Imagine docking an antibody onto a small protein surface where greasy and charged patches sit side by side. Leucines, valine and methionine want to be covered by hydrophobic side chains, while the acids and lysines around them want partners of opposite charge. A loop that satisfies one neighbor can easily offend the next. The surface belongs to an RNA-binding protein from Eubacteriales, and the binder is an antibody Fv, with heavy chain HC and light chain LC. Every structure here is a computed model, and every effect on binding comes from a structure prediction model's scoring of the interface, not from an experiment.

Target: MCESNAYLKDGDNEVMLMESVDTIEPYENGLKLMDSFGKQMFIKAKIKNMTLLNHRIILEKLPLDNL

Starting binder: VH: EVQLVESGGGLIQPGGSLRLSCSASEFTLSSYAMTWVRQAPGKGLEWVSIIFRRGSTEYADSVKGRFSISRDDSRNTLYLQMNSLRAEDTAVYYCARVAISTGDILDSVSYDIWGQGTMVTVSS VL: QSALTQPPSASGSPGQSVTISCTGTRSDYEDSAEISWYQQHPGKAPKLIISENSKRPSGVPARFSGSKSGNRASLTVSGLQTEDEADYYCSSGDVYIDDYVFGTGTKVTVL

The two are predicted to dock like this:
């Protein structure tokens, strides 16, 4: 089973937010992520890119002005 | 001195409403994010709500839809409007000033100035 | 939805050291999250004693120190004094994730 992980990236810095992401949906001023086990996370970010063959979903922080 | 003073607490019946005030001295309240934190008798600290400098707000799930955080910049005062009060809302309510630190990727918060608290008791 | 777990109590004699843990349950992003620590004497408001994992605000004695490795943060009170008897809370929160949480609290007793 191919599962993708979500990462938050800012310049050269990157942190994994969630393994085995099942869904990503817009939510208020950001995104709601849910993994294969039903764990949820809300983050003020947008999708920057997805390299699904590498199992990576890259998120980028929304500007502070939008917060 | 830099100071926060809460007021407006008291005894109220379930379903009632109460508005708390938090007056700031010697700093401009609108230059900071501000928060409410509560503590039930004999219990730990619980975050309630935050208002950011530009006026966006967030709430703990336990109070969302019942509580409203706001501020009046001309009076340098933070408010917490509490509606549909329940027994579990009984607590000392503190206001606190938020300090935001820029990290490599995340921006964390801490609470560097606290008021003395005001007691809210919700009882039949 | 984070949880920060602390031991319910800790104790030491004057002059000894006490270390309090604060353990998160979240995924890898908690390695980047920063922890703050608060001291609360009975009937008083909390007071910030450590921010950004290890930074002491002005006026906080050097005997208070903080550290963090992975999802585990620690507060150490060295050279324990009677006025250090209080409740201690860790906290985390991030403006992008909106998960503002306090730890379960630790009562420190000076014997």
């Amino acid at each position: 089973m191919c599962e993708s992980n979500a990462y938050l990236k800012d310049g050269d810095n990157e942190v994994m937010l969630m393994e085995s992401v099942d869904t990503i949906e817009p939510y208020e001023n950001g995104l709601k992520l849910m993994d294969s086990f039903g764990k949820q996370m809300f983050i003020k970010a947008k999708i920057k890119n997805m390299t699904l063959l590498n199992h990576r979903i890259i998120l980028e922080k929304l500007p502070l002005d939008n917060l | 001195e830099v100071q926060l003073v809460e007021s407006g607490g008291g005894l109220i019946q379930p379903g009632g409403s109460l508005r708390l005030s938090c007056s700031a001295s010697e700093f401009t309240l609108s230059s900071y994010a501000m928060t409410w934190v509560r503590q039930a008798p004999g219990k730990g600290l619980e975050w309630v709500s935050i208002i950011f400098r530009r006026g966006s707000t967030e709430y703990a799930d336990s109070v969302k839809g019942r509580f409203s955080i706001s501020r009046d910049d001309s009076r340098n005062t933070l408010y917490l409007q509490m509606n549909s009060l329940r027994a579990e809302d009984t607590a000392v309510y503190y206001c606190a000033r938020v300090a935001i630190s820029t990290g490599d990727i995340l921006d964390s918060v801490s609470y560097d100035i606290w008021g003395q608290g005001t007691m809210v008791t919700v009882s039949s | 939805q984070s949880a920060l777990t602390q031991p319910p109590s800790a104790s030491g004699s004057p002059g000894q050291s006490v270390t309090i843990s604060c353990t998160g349950t979240r995924s890898d992003y908690e390695d980047s999250a920063e922890i703050s620590w608060y001291q609360q004497h009975p009937g008083k408001a909390p007071k910030l004693i450590i921010s950004e994992n290890s930074k002491r605000p002005s006026g906080v004695p050097a005997r208070f120190s903080g550290s963090k490795s992975g999802n585990r943060a620690s507060l150490t009170v060295s050279g324990l004094q009677t006025e250090d008897e209080a409740d201690y809370y860790c906290s985390s929160g991030d403006v992008y994730i909106d998960d503002y949480v306090f730890g379960t609290g630790t009562k420190v007793t000076v014997l």

Numbering runs sequentially along each chain. Each mutant is compared with the current lead, and its mutations are kept only if it is predicted to do better.

The first mutant carries R to K at HC position 54 and S to E at LC position 32. In CDR-H2, the R54 side chain hydrogen-bonds to the backbone of target L64 and L67 and lies against D65. In CDR-L1, S32 only grazes target V15. The thing to know about this pair is that it is predicted to strengthen the interaction with the target, so it becomes the current lead. K54 now hydrogen-bonds to the backbone of D65 and pairs backbone to backbone with L67, while E32 rests on V15. Perhaps lysine suits the spot because it keeps a positive charge beside acidic D65 on a slimmer side chain.

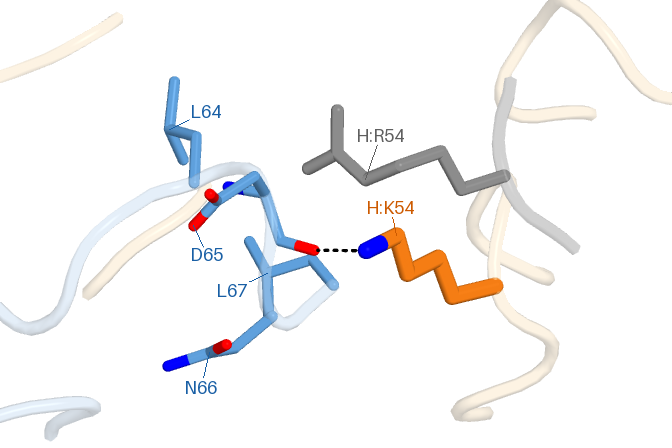
R to K at HC position 54, near target L64, D65, N66 and L67, with the old side chain in gray, the new one in orange and the target's residues in blue. Here and below, any dashes link polar atoms that lie close in one sampled model; a bond that most other predictions lack is treated as absent in the text.

Next come R to G at HC position 53 and D to W at LC position 28. R53 brushes target D65 and L67, and D28, in CDR-L1, brushes V15 and M16. Model output for the double mutant: impaired binding to the target. The lead stays. W28 covers target L17 and M41, but neighboring LC Y29 loses its contacts with V15, L17 and M41. The bulky tryptophan probably displaces the tyrosine rather than adding to it.

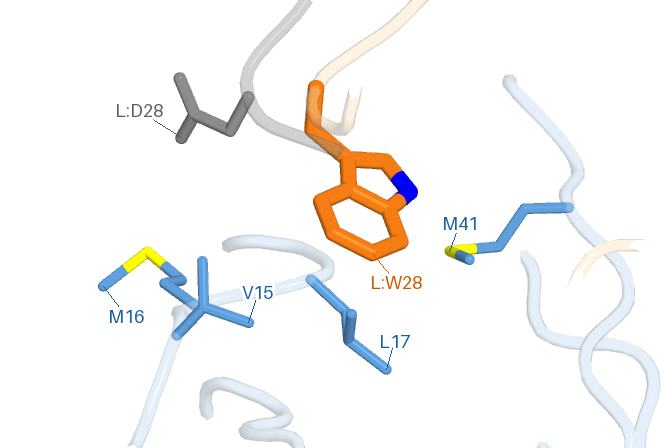
D to W at LC position 28, near target V15, M16, L17 and M41, with the old binder laid onto the new pose.

Now a single mutation, D to N at LC position 28, which removes the negative charge and keeps the size. Honestly, the D to N mutant looks like a step backward in the prediction, and the lead stays. N28 itself settles against target M16. The losses are on the other chain, where HC K54 gives up its hydrogen bond to the backbone of D65 and its backbone pairing with L67. Why a light-chain mutation should disturb K54, the contacts don't say.

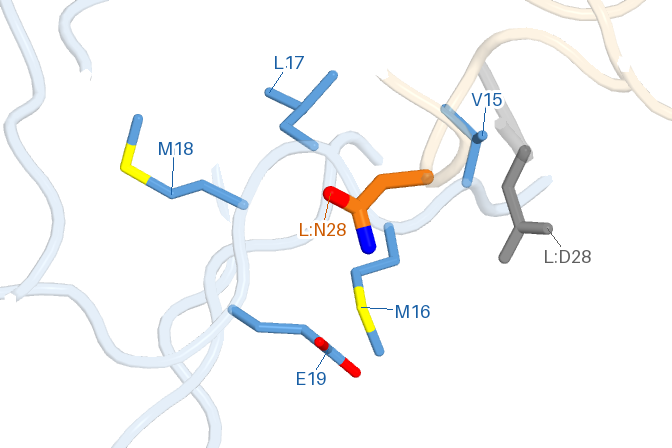
D to N at LC position 28, near target V15, M16, L17, M18 and E19.

The next mutant combines Y to L at LC position 29 with Y to Q at LC position 96. Y29 lies across target V15, L17 and M41. Y96, in CDR-L3, pairs backbone to backbone with K44 and covers K61 and L64. Binding to the target under this pair is predicted to be badly impaired, so the lead stays. Q96 keeps the K44 pairing and adds a side-chain hydrogen bond to the backbone of L62, but L29 merely skims its neighbors. The whole pose shifts, and HC D104 loses its backbone hydrogen bond to N13. Leucine probably cannot cover the area that the aromatic ring did.

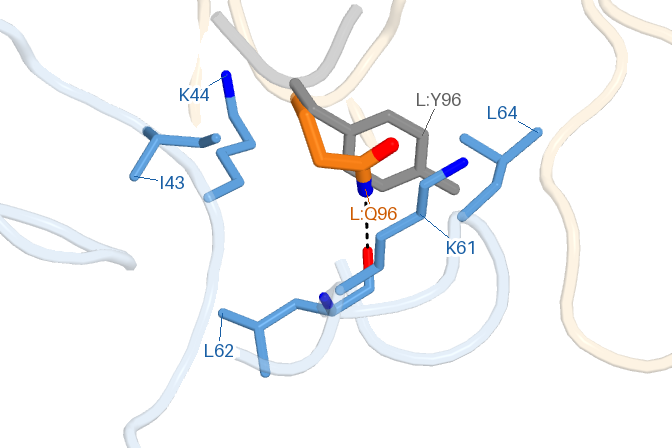
Y to Q at LC position 96, near target I43, K44, K61, L62 and L64.

Back in CDR-H2, the mutations are F to A at HC position 52 and R to Y at HC position 53. F52 sits on target L67, and R53 lies at the edge of D65 and L67. The thing to know about this pair is that it is predicted to weaken the interaction with the target severely. The lead stays. The model cannot place either new residue reliably, so there are no new contacts to read. A fair guess is that the loop misses the phenylalanine's hydrophobic bulk beside L67.

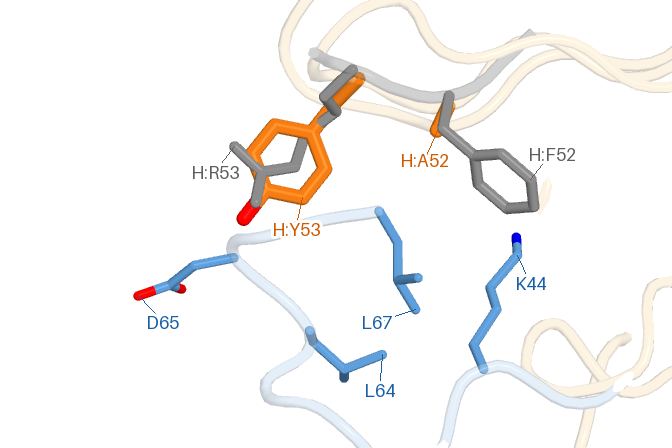
R to Y at HC position 53 and F to A at HC position 52, near target K44, L64, D65 and L67.

A triple mutant follows: T to R at HC position 57, E to D at HC position 58, and D to N at LC position 28 again. T57 has no steady contact, E58 sits uncomfortably near target E28, and D28 grazes V15 and M16. Model output for the triple mutant: improved binding to the target. It becomes the current lead. R57 now brushes E28, D58 forms a salt bridge with K44 although E28 is still close, and N28 rests on M16. Better charge matching around E28 and K44 is the likely reason. Since N28 did worse alone, it earns no separate credit.

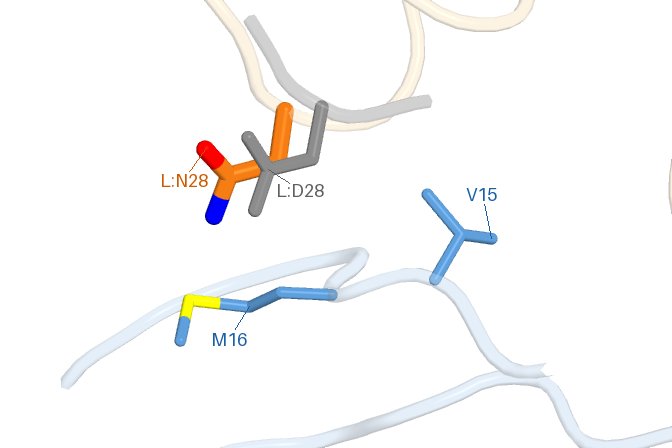
D to N at LC position 28, near target V15 and M16.

The next pair is I to V at HC position 100, in CDR-H3, and D to K at LC position 98, in CDR-L3. I100 lies against target L64, while D98 pairs backbone to backbone with F42 and packs beside it. Honestly, the double mutant looks like a large step backward in the prediction, and the lead stays. V100 loses touch with the target. K98 and HC K64 both form salt bridges with E28, but K98 no longer pairs with F42. The new charge pairs apparently do not repay the contacts lost.

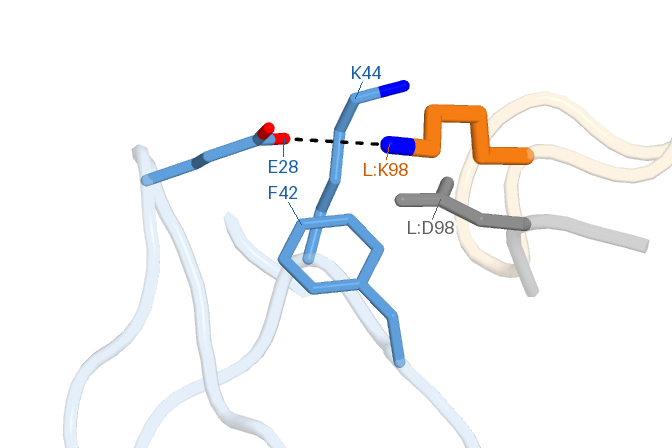
D to K at LC position 98, near target E28, F42 and K44.

Three mutations now fall together in CDR-H2: F to Q at HC position 52, K to G at 54 and G to N at 55. F52 covers target K44 and L67, K54 hydrogen-bonds to the backbone of D65, and G55 pairs backbone to backbone with L67. Binding to the target under this triple is predicted to be badly impaired. The lead stays. Q52 keeps only L67, G54 takes over the backbone pairing, and HC S56 loses its hydrogen bonds to N29 and L67. One likely cost is that glycine has no side chain with which to reach D65.

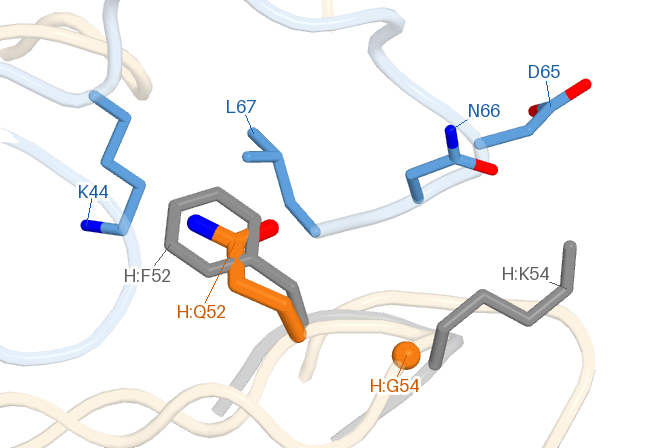
K to G at HC position 54 and F to Q at HC position 52, near target K44, D65, N66 and L67.

In CDR-L3, Y to T at LC position 96 joins I to S at LC position 97. Y96 pairs with target K44 through its backbone and covers K61, while I97 sits on L17 and I43. The thing to know about this pair is that it is predicted to weaken the interaction with the target by a wide margin, so the lead stays. Neither new residue gets a dependable position in the model. Small, polar serine is probably a poor match for the hydrophobic L17 and I43.

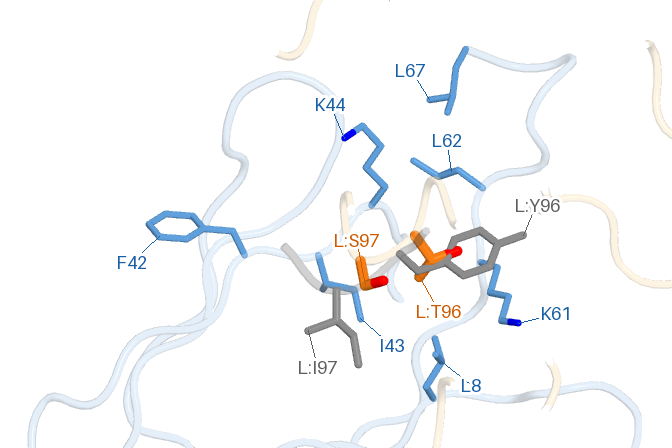
Y to T at LC position 96 and I to S at LC position 97, near target L8, F42, I43, K44, K61, L62 and L67.

A to K at LC position 33 is tested alone. A33, in CDR-L1, has no steady contact with the target. Model output for A to K: improved binding to the target. It becomes the current lead. K33 doesn't touch the target either. LC Y29 regains V15 and HC I105 lets go of D10, which is too little to explain the gain.

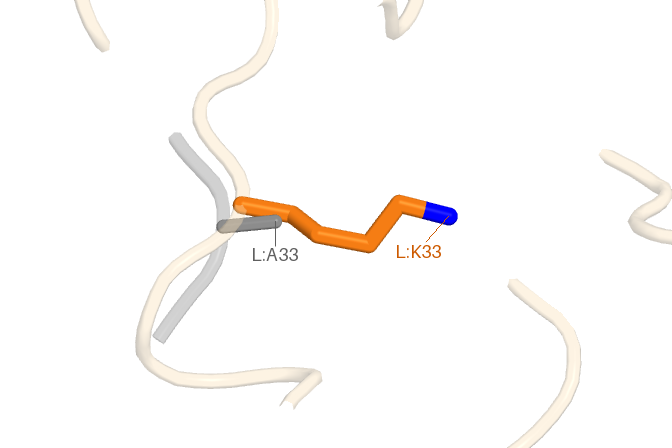
A to K at LC position 33, with no target residue close enough to be drawn.

The next mutant pairs R to K at HC position 57 with V to I at LC position 95. R57 brushes target E28. V95 makes a backbone hydrogen bond to K44 and sits against L64. Honestly, this double mutant looks like a step backward in the prediction, and the lead stays. K57 touches nothing steadily. I95 keeps L64 but loses the hydrogen bond to K44, perhaps because the larger side chain shifts the strand.

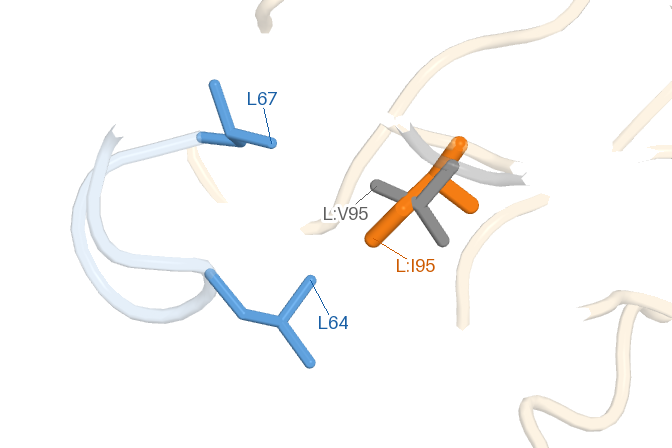
V to I at LC position 95, near target L64 and L67.

I to V at HC position 100 and D to K at LC position 98 now return, on a lead that carries K33. I100 lies against target L64. D98 pairs with F42 and also forms a salt bridge with K44. Binding to the target under this pair is predicted to be improved, and it becomes the current lead. V100 just reaches L64, K98 gives up the salt bridge but keeps the F42 pairing, and HC K64 bridges to E28. That preserved pairing may be what separates this result from the earlier one. The two backgrounds differ only at K33, so the pair's value depends on context, and the prediction deserves some caution.

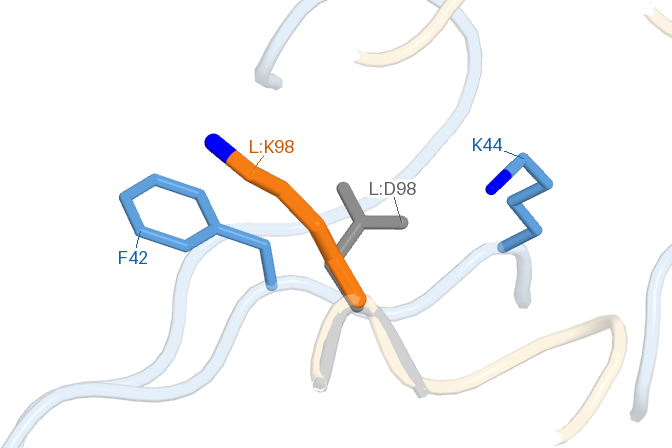
D to K at LC position 98, near target F42 and K44.

Next are R to F at HC position 57, D to Y at HC position 104 and Y to W at LC position 96. R57 brushes target E28, D104 makes a backbone hydrogen bond to N13, and Y96 pairs with K44 and covers K61. The thing to know about this triple is that it is predicted to weaken the interaction with the target. The lead stays. Y104 and W96 keep their backbone bonds and even add contacts, but F57 touches nothing steadily and HC K54 loses its hydrogen bond to D65. Losing the positive charge near E28 is one plausible cost.

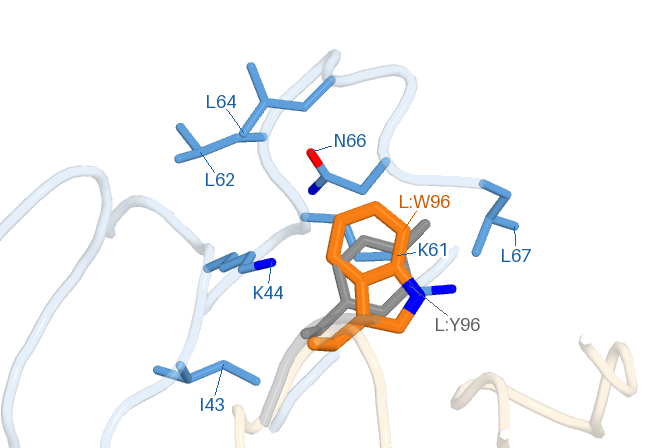
Y to W at LC position 96, near target I43, K44, K61, L62, L64, N66 and L67.

Now I to F at HC position 105 comes with Y to R at LC position 96. I105, in CDR-H3, nestles among target L8, K9, N13, E14 and V15 and makes a backbone hydrogen bond to K61. Y96 pairs with K44 and covers K61. Model output for this pair: severely impaired binding to the target. The lead stays, and neither new side chain finds a trustworthy position. Arginine would bring positive charge toward two lysines, a likely source of repulsion.

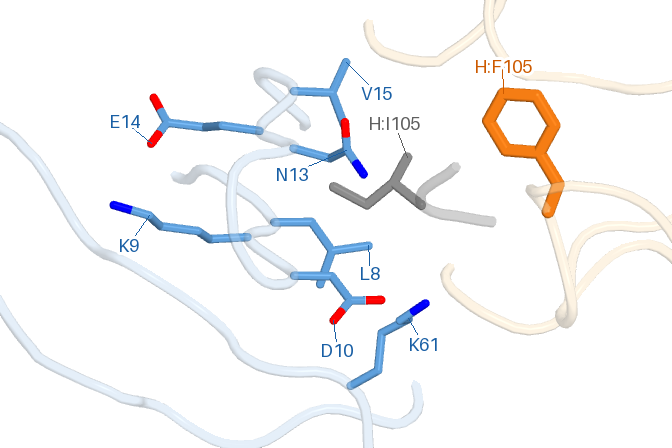
I to F at HC position 105, laid onto the earlier design's pose, near target L8, K9, D10, N13, E14, V15 and K61.

The last mutant has D to S at HC position 104 and L to S at HC position 106. D104 makes its backbone hydrogen bond to target N13, and L106 grazes L8. Honestly, the double mutant looks like a large step backward in the prediction. S104 touches N13 without that hydrogen bond, and S106 has no steady contact. HC D107 gains a salt bridge with K61, evidently not enough to compensate. Polar serine is probably a weak substitute for leucine near L8.

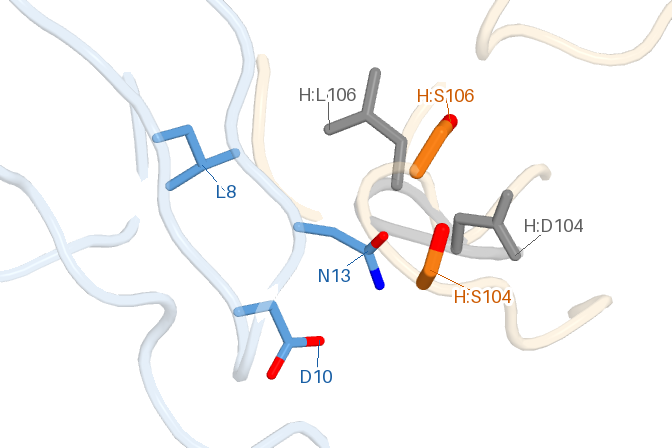
D to S at HC position 104 and L to S at HC position 106, near target L8, D10 and N13.

The best design overall is therefore the lead set by V100 and K98. It is predicted to bind far better than the starting binder.

Final binder: VH: EVQLVESGGGLIQPGGSLRLSCSASEFTLSSYAMTWVRQAPGKGLEWVSIIFRKGSRDYADSVKGRFSISRDDSRNTLYLQMNSLRAEDTAVYYCARVAVSTGDILDSVSYDIWGQGTMVTVSS VL: QSALTQPPSASGSPGQSVTISCTGTRSNYEDEKEISWYQQHPGKAPKLIISENSKRPSGVPARFSGSKSGNRASLTVSGLQTEDEADYYCSSGDVYIKDYVFGTGTKVTVL

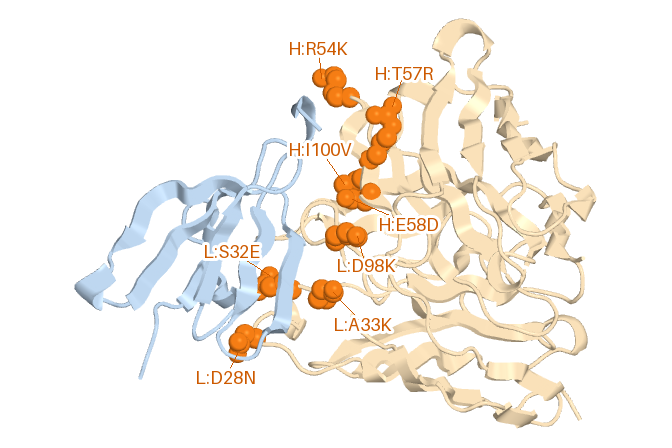
The whole final complex, with the target in pale blue, the binder in pale orange and the side chains that differ from the start as orange spheres.

What does this target want from a binder? The predictions favor a CDR-H2 with an aromatic at HC 52 over K44 and L67, and positive charge at 53 and 54 near D65. They also favor arginine at 57 near E28 and aspartate at 58 facing K44. In CDR-H3 they favor keeping I105 among L8, N13, E14 and V15, with D104 beside N13. On the light chain, Y29 should stay aromatic over V15, L17 and M41, Y96 should stay tyrosine beside K44 and K61, and I97 should stay hydrophobic against I43. V95 seems to be the right size for its place. Avoid small or polar replacements at the hydrophobic positions, and extra positive charge at LC 96. Most of these losses came from combined mutations, so the blame at any single position is provisional. LC 28 and 98 are conditional: N28 and K98 each appear in both a losing and a winning mutant, so retest such changes whenever the background changes.